User: A loop glutamate on the putative N-acetyltransferase YoaA sits between two lysines of an antibody Fv. How does the rest of the antibody meet this site?

Target: MVTKDNPIKVFAIEIEGEAAGSIGIFPQTDIHEKSAEIGYWLSEKYWRNGIMSSAVRDIVKYGFDTFDIVRIYAKPFSSNERSQRVLEKAGFALEARLKKALYKNGEFMDELIYVRFKE

Starting Fv: VH: QVQLVQSGAEVKKPGSSVKVSCKASGYTSNNYLISWVRQAPGQGLEYLGIIYRGSGDPNYNEKFKGRVTITADKSTSTAYMELSSLRSEDTAVYYCARTTMRLLPSPPYPEVWGQGTMVTVSS VL: DVVMTQSPLSLPVTLGQPASISCRSSQSLLNVLGKSVLYWFQQRPGQSPRRLIYEASKRDSGVPDRFSGSGSGTDFTLKISRVEAEDVGVYYCMQKRGFQKTFGQGTKLEIK

Folding the sequences together gives this model.
Amino acid sequence: MVTKDNPIKVFAIEIEGEAAGSIGIFPQTDIHEKSAEIGYWLSEKYWRNGIMSSAVRDIVKYGFDTFDIVRIYAKPFSSNERSQRVLEKAGFALEARLKKALYKNGEFMDELIYVRFKE
Amino acid sequence: QVQLVQSGAEVKKPGSSVKVSCKASGYTSNNYLISWVRQAPGQGLEYLGIIYRGSGDPNYNEKFKGRVTITADKSTSTAYMELSSLRSEDTAVYYCARTTMRLLPSPPYPEVWGQGTMVTVSS
Amino acid sequence: DVVMTQSPLSLPVTLGQPASISCRSSQSLLNVLGKSVLYWFQQRPGQSPRRLIYEASKRDSGVPDRFSGSGSGTDFTLKISRVEAEDVGVYYCMQKRGFQKTFGQGTKLEIK
């Protein structure tokens, strides 16, 4: 893997030769340039507490080592308790709850912001 | 360097159980899986199950479900495989092997195998 | 269950000659990334198995280039371009589906 001027930001999660999911890190711009957002998904077949949390911990280390950032955050829906548990196990803390920030399938939902800081 | 060291050979009577250990040394990341494979004398390789060391969540070959229990102890970097209700056909060398989750496009880590544990079941 | 079938089961070969081992799966081994989740292992007498090939055709680190894998989907081949004495042993194909693994029966390679 050769990373020149454009480090890899999106990774496929492979477990034992199968595609299990994906995880990405997205540095922000302008006044947010010291922050990056992460996003991920994991196939229901592989919903085990250690798998995604391990991938998130890996991407956080990669992110702080690779990009000039001090803050990594994720924005799970309030209804997505699995993602919330993943982030908590990966050392993220809930920073904010944005009430009724999301509208999907005719329903309002809250958006949560979970964060980790560079140490 | 990573090594997997298994417990020593065992002789067991039918109907008893055996617990084989597999200790990882030289690397302490929780981002790996330990799989268990056996090989009866003169026979091929047979998969028993796997455990993710980070969470301790096992998955089993259906053929052995109910008789095999796979566990992990993170504090000692050791995985265990226990096979109950032993029969003479369970006589085999039992191997553990380590693999890791990959974040593609990275190449895979080398696969590491333990030295094997001979389990003999005889009356 | 995915069944892996190897042929031949016994393969006597003269030193320096090529060898070819076939493996067939009962189901396609292509995953959603377009990769065949098929592996080849070598087991020398008295030793633990050693991975030779991953993703059907990619050599693992330290594997001599005389070993090559080919095939996709259900039909796979391991070739040794020139057999050496150290190649004696049993060769297994294996598939992985998440946490499940299935081995072929093995092909015993012997020097004539």
């Amino acid at each position: 893997m050769v990373t020149k001027d454009n480090p890899i930001k999106v990774f496929a999660i492979e477990i034992e030769g199968e595609a299990a999911g994906s995880i990405g890190i997205f540095p922000q711009t302008d006044i947010h340039e010291k922050s990056a957002e992460i996003g991920y998904w994991l196939s229901e077949k592989y919903w085990r507490n250690g798998i995604m949390s391990s991938a998130v911990r890996d991407i956080v280390k990669y992110g702080f080592d690779t990009f000039d950032i001090v803050r990594i955050y994720a924005k799970p829906f309030s209804s997505n308790e699995r993602s919330q548990r993943v982030l908590e196990k990966a050392g993220f803390a809930l920073e904010a709850r944005l009430k009724k920030a999301l509208y999907k399938n005719g329903e309002f939902m809250d958006e949560l912001i979970y964060v980790r800081f560079k140490e | 360097q990573v090594q997997l060291v298994q417990s020593g050979a065992e002789v067991k009577k039918p109907g008893s159980s055996v617990k084989v250990s597999c200790k990882a040394s030289g690397y302490t990341s929780n981002n790996y899986l330990i799989s268990w494979v056996r090989q009866a004398p003169g026979q091929g390789l047979e998969y028993l199950g796997i455990i993710y060391r980070g969470s301790g969540d096992p998955n089993y070959n259906e053929k052995f479900k109910g008789r095999v229990t796979i566990t992990a102890d993170k504090s000692t970097s050791t995985a265990y495989m226990e096979l109950s209700s032993l029969r003479s056909e369970d006589t085999a060398v039992y191997y553990c092997a380590r693999t890791t989750m990959r974040l593609l496009p990275s190449p895979p880590y080398p696969e590491v195998w333990g030295q094997g544990t001979m389990v003999t079941v005889s009356s | 269950d995915v069944v892996m079938t190897q042929s031949p089961l016994s393969l006597p070969v003269t030193l320096g000659q090529p060898a070819s081992i076939s493996c067939r799966s009962s189901q396609s081994l292509l995953n959603v990334l377009g990769k065949s989740v098929l592996y080849w292992f070598q087991q020398r007498p008295g030793q633990s198995p050693r991975r030779l090939i991953y993703e059907a055709s990619k050599r693992d680190s330290g594997v001599p280039d005389r070993f090559s894998g080919s095939g996709s989907g259900t039909d796979f081949t391991l070739k040794i371009s020139r057999v050496e004495a150290e190649d004696v042993g049993v060769y297994y194909c294996m598939q992985k589906r998440g946490f499940q693994k299935t081995f072929g029966q093995g092909t015993k390679l012997e020097i004539k």

Expert: That glutamate, E16, pairs with light K96 and K101, while heavy CDR3 runs along the target strand at A12 and E14. All structures and binding outcomes here are computational estimates, not measurements. Numbering is sequential along each chain. Antibody residues are marked heavy or light, and unmarked ones are the target's.

User: What does light V32S do?

Expert: The CDR1 valine only grazes A19. Predicted binding is stronger with serine, so this becomes the incumbent, the design that later swaps build on. Serine is just as peripheral, but hydrogen bonds appear from heavy Y109 to D58 and between the light G98 and E16 backbones, suggesting an indirect benefit.

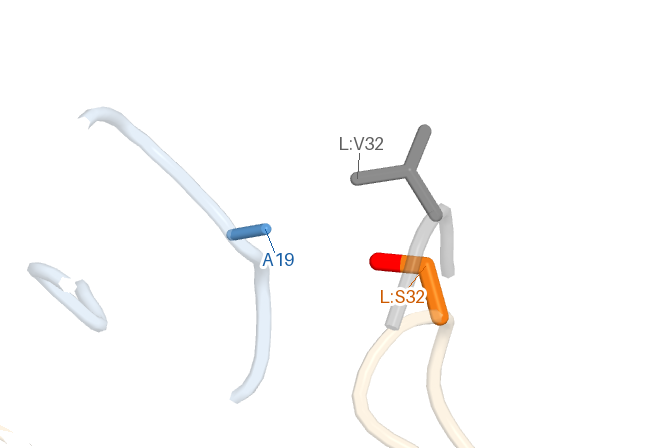
Light V32S beside A19, with the old side chain gray, the new one orange and the target blue. In every panel, a dashed line is a polar contact in that particular model; a bond that most other predictions lack is treated as absent in the text.

User: And heavy Y52F?

Expert: This CDR2 tyrosine rests against I15, N49 and I51. Predicted affinity increases greatly, and the swap is kept. Phenylalanine lies against Y46 and N49, while heavy M101 reaches I13. Shedding the hydroxyl may let the ring settle better on this partly nonpolar patch.

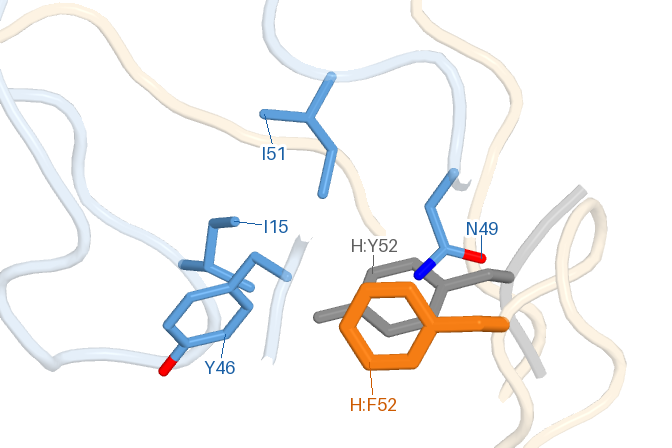
Heavy Y52F among I15, Y46, N49 and I51.

User: What about light F99D?

Expert: The CDR3 ring leans on E16. Computed binding goes down sharply, so the incumbent stays. Aspartate forms a salt bridge with K45 but also approaches E18, and the light G98 backbone bond disappears. Repulsion and lost packing probably outweigh the new pairing.

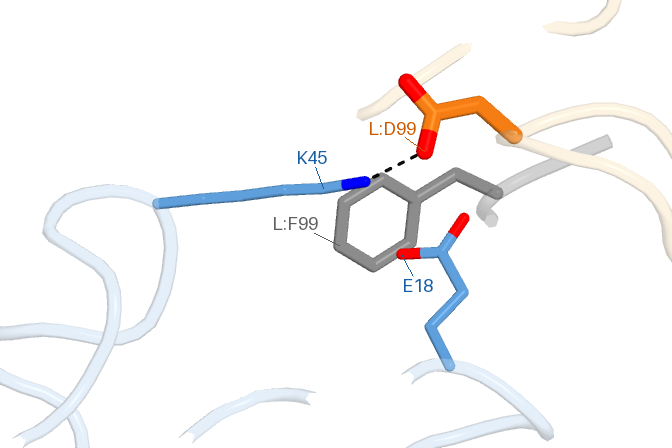
Light F99D near E18 and K45, with the old binder overlaid on the new pose.

User: How does heavy N30D fare?

Expert: The CDR1 asparagine just brushes S54. Predicted binding is essentially unchanged, and the swap is not kept. Aspartate only skims N49 and G50, so neither side chain seems to contribute much in this design.

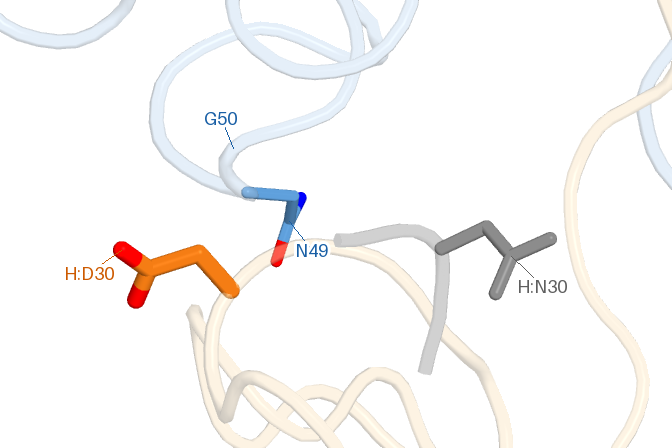
Heavy N30D near N49 and G50, with the old binder overlaid on the new pose.

User: What happens with heavy N31T + heavy T100R?

Expert: Heavy N31 has no lasting partner, and heavy T100, in CDR3, grazes E14. Predicted affinity increases, and both swaps join the incumbent. The arginine hydrogen-bonds to S54 and forms a salt bridge with D58 on the target helix, while the new threonine stays unengaged. Heavy N30 also bonds to S54. Arginine looks the likelier contributor, though this trial cannot separate the two.

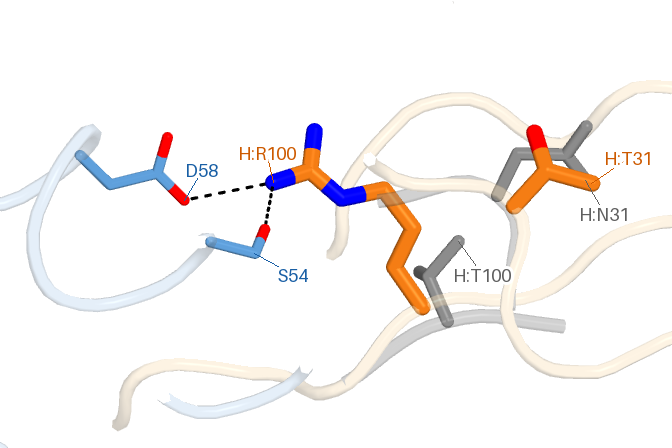
Heavy N31T + heavy T100R with S54 and D58.

User: And heavy R102Y + light G98D?

Expert: Both original CDR3 residues bond backbone to backbone, the arginine with E14 and the glycine with E16. Predicted binding is much weaker, and the pair is dropped. Tyrosine keeps its backbone bond and lies against E14, but aspartate loses the E16 bond and sits near E18. Repulsion is plausible, although either swap could be responsible.

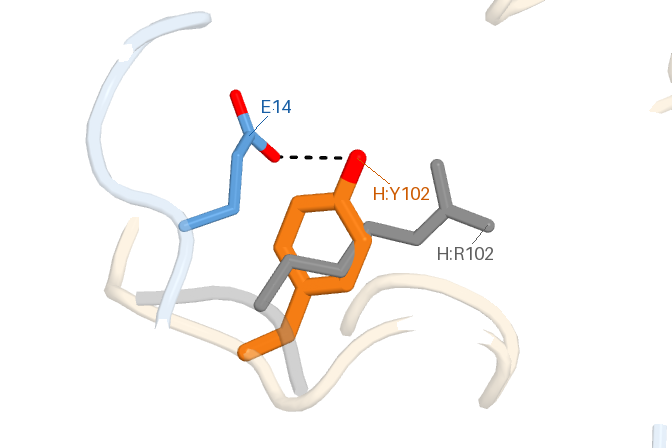
Heavy R102Y beside E14.

User: What does heavy N30Y give?

Expert: In the incumbent, this asparagine hydrogen-bonds to S54. Computed binding goes down, so asparagine stays. Tyrosine covers S54 and bonds to D58, while heavy R100 loses its S54 bond. The ring may be crowding the arginine at the helix.

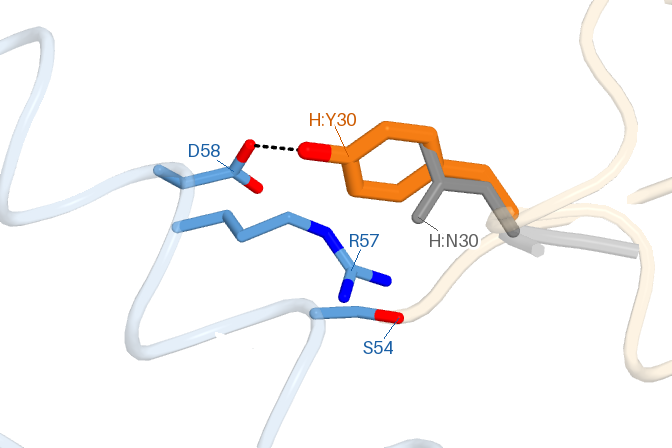
Heavy N30Y with S54, R57 and D58.

User: How about heavy S55L?

Expert: This CDR2 serine holds N49 through backbone and side-chain hydrogen bonds. Predicted affinity decreases steeply, and the incumbent stands. Leucine merely brushes R48 and N49, and heavy F52 leaves Y46. A small polar group apparently suits this target loop better than a bulky, greasy one.

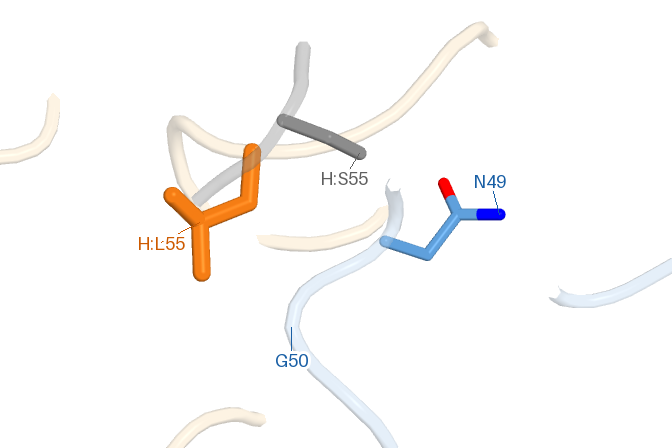
Heavy S55L near N49 and G50, with the old binder overlaid on the new pose.

User: What of heavy Y27F + light S32T?

Expert: In the two CDR1 loops, the tyrosine hydrogen-bonds to R57 and the serine skims E18 and A19. Predicted binding is weaker, so neither swap carries forward. Phenylalanine, lacking a hydroxyl, lets go of R57, and threonine grazes A19. The missing bond is a reasonable suspect, but threonine may share the blame.

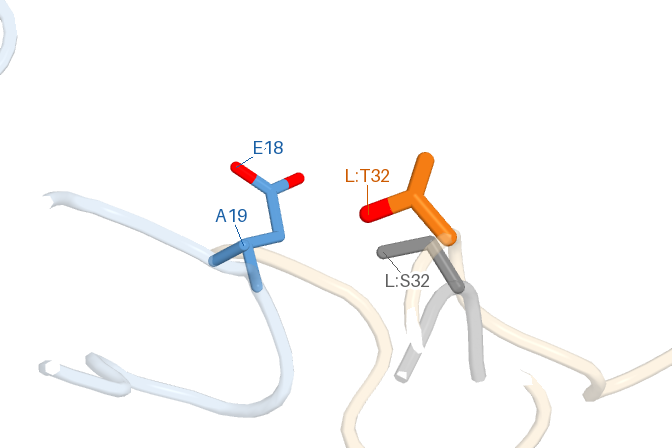
Light S32T beside E18 and A19.

User: And light G98Y + light F99Y?

Expert: The glycine bonds to the E16 backbone, and the phenylalanine rests against E16 and Y46. Computed binding goes far down, and the pair is set aside. Neither tyrosine keeps a hold on the target. Added bulk at one or both positions may displace the loop.

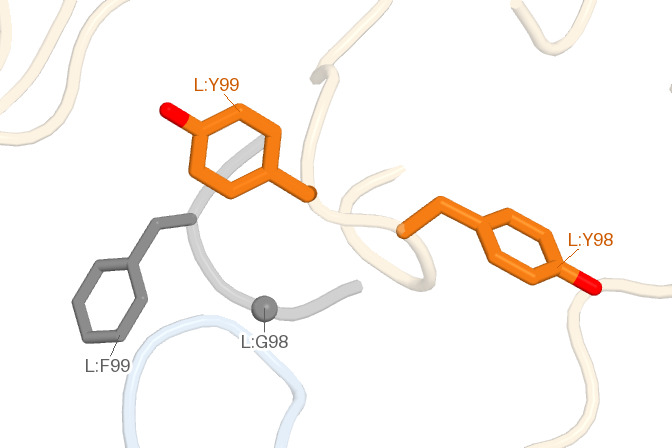
Light G98Y + light F99Y, with the old binder overlaid on the new pose and no target residue near enough to draw.

User: What does heavy T99R do?

Expert: This CDR3 threonine hydrogen-bonds to E16. Predicted affinity stays about level, and threonine remains. Arginine lies along E16 and makes a salt bridge with it. With two light-chain lysines already there, another positive charge may add little.

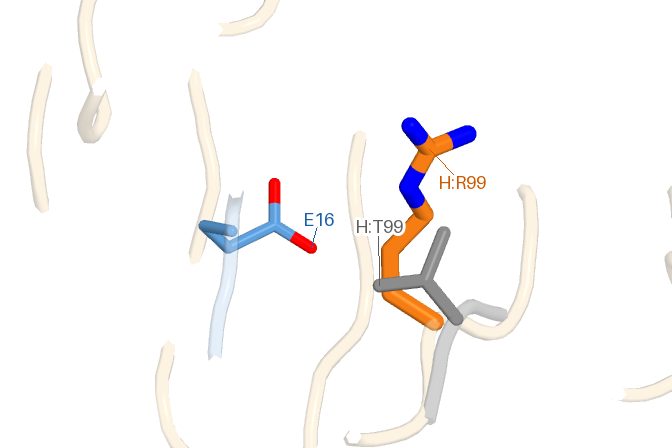
Heavy T99R beside E16.

User: How about heavy L103I + light R97D?

Expert: In the CDR3 loops, the leucine nestles against F11 and I13, and the arginine pairs with E18. Predicted binding is far weaker, leaving the incumbent in place. The pose shifts: isoleucine meets F11, A55 and D58, and aspartate pairs with K45. Losing I13, E18 or both could matter, but the rearrangement blurs the cause.

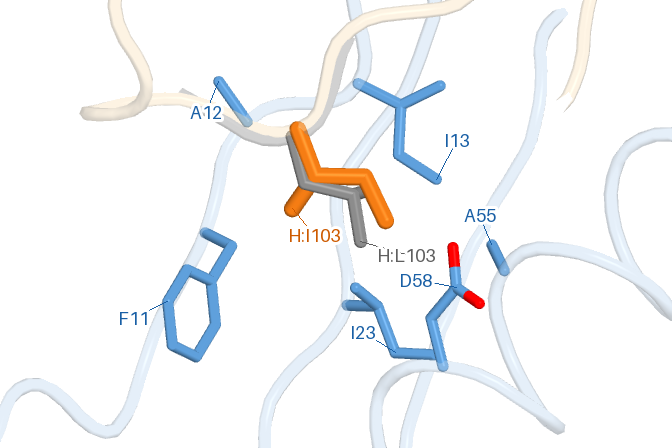
Heavy L103I among F11, I13, A55 and D58.

User: And heavy R102K by itself?

Expert: The arginine's steady link is its backbone bond to E14. Predicted affinity decreases sharply, so arginine is retained. Lysine preserves both the bond and the charge, so the direct contacts do not explain the result. Elsewhere, acidic light E55 comes close to E14 and contacts with N49, I51 and S54 are lost, hinting that arginine helps position the loops.

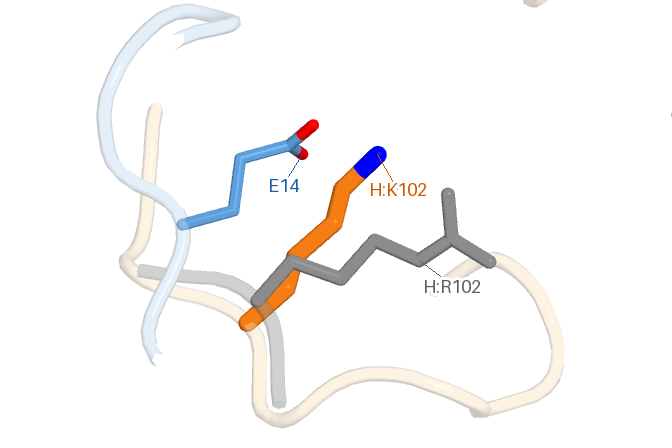
Heavy R102K beside E14.

User: What about heavy L103H?

Expert: The leucine sits on F11 and I13. Computed binding goes down a long way, and the swap is discarded. Histidine touches F11 and A55 and hydrogen-bonds to D58, but, like isoleucine, it misses I13. Leucine's shape seems to fit this hydrophobic patch better than either.

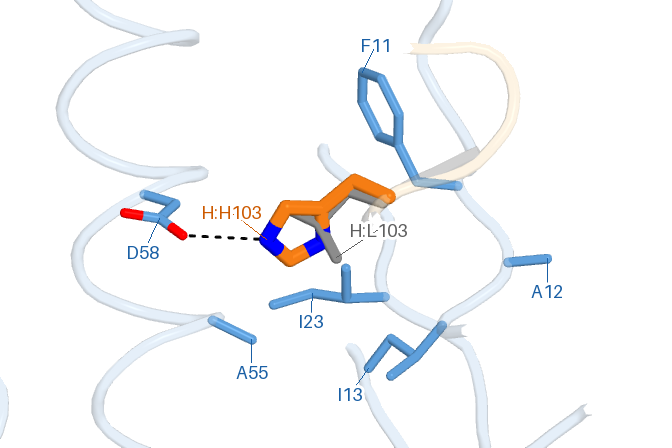
Heavy L103H among F11, I13, A55 and D58.

User: How does heavy R100S fare?

Expert: The arginine engages S54 and D58. With serine, predicted binding is much weaker, and the incumbent holds. Serine finds no partner, and new contacts from heavy Y32 to G50 and S54 evidently fail to compensate. This trial isolates the arginine, supporting the idea that its reach and charge drove the earlier paired gain.

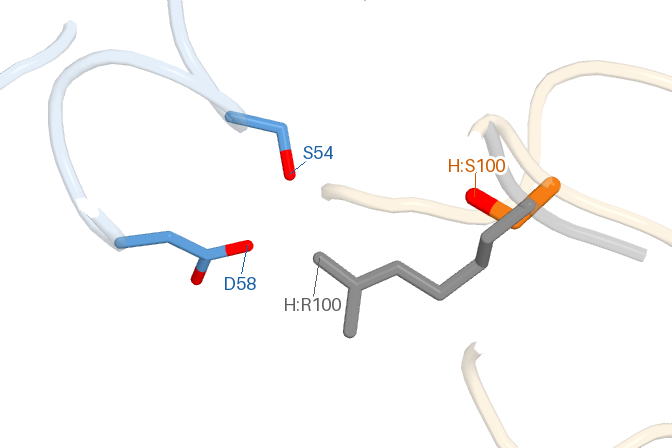
Heavy R100S with S54 and D58.

User: And heavy L33H + heavy R102N?

Expert: The CDR1 leucine leans on E16, and the arginine bonds to the E14 backbone. Predicted affinity decreases greatly, so neither swap is kept. Histidine touches I15 and E16, and asparagine adds a bond to E14, yet contacts with N49, I51 and S54 vanish elsewhere. Losing the arginine may be the cause, as the lysine trial suggests, but histidine cannot be excluded.

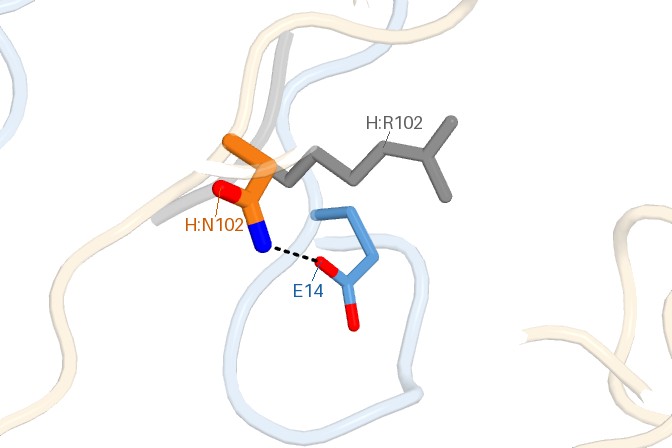
Heavy R102N beside E14.

User: Which design comes out best, and what does this target want?

Expert: The best carries light V32S + heavy Y52F + heavy N31T + heavy T100R, and its predicted binding is far stronger than that of the start.

Final Fv: VH: QVQLVQSGAEVKKPGSSVKVSCKASGYTSNTYLISWVRQAPGQGLEYLGIIFRGSGDPNYNEKFKGRVTITADKSTSTAYMELSSLRSEDTAVYYCARTRMRLLPSPPYPEVWGQGTMVTVSS VL: DVVMTQSPLSLPVTLGQPASISCRSSQSLLNSLGKSVLYWFQQRPGQSPRRLIYEASKRDSGVPDRFSGSGSGTDFTLKISRVEAEDVGVYYCMQKRGFQKTFGQGTKLEIK

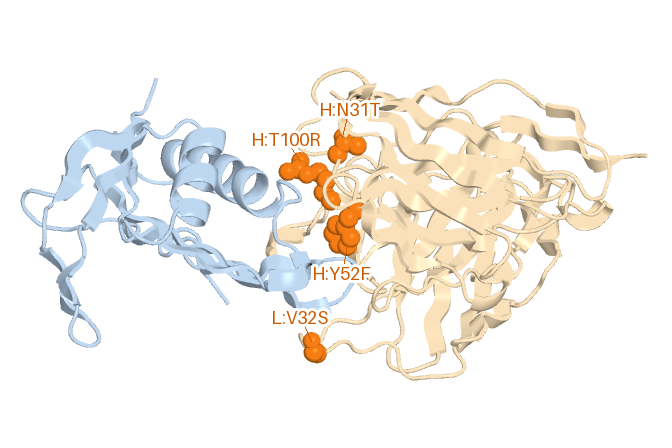
The final complex, with the target pale blue, the binder pale orange and side chains that differ from the start as orange spheres.

The predictions favor positive side chains facing the target's acids: heavy R100 at D58, alongside light R97 at E18 and the untested light K96 and K101 at E16. Along the target strand, they favor heavy R102 at E14, where even lysine falls short, and heavy L103 against F11 and I13. Phenylalanine suits heavy 52 and light 99 near Y46. Small residues suit light 32 and light 98, and hydrogen-bonding ones suit heavy 55 at N49 and probably heavy 27 at R57.

They disfavor acids in light CDR3 near E18, and bulk at heavy 30 or heavy 55. An extra hydrogen bond or salt bridge does not by itself raise predicted affinity, especially when it comes at the cost of existing contacts.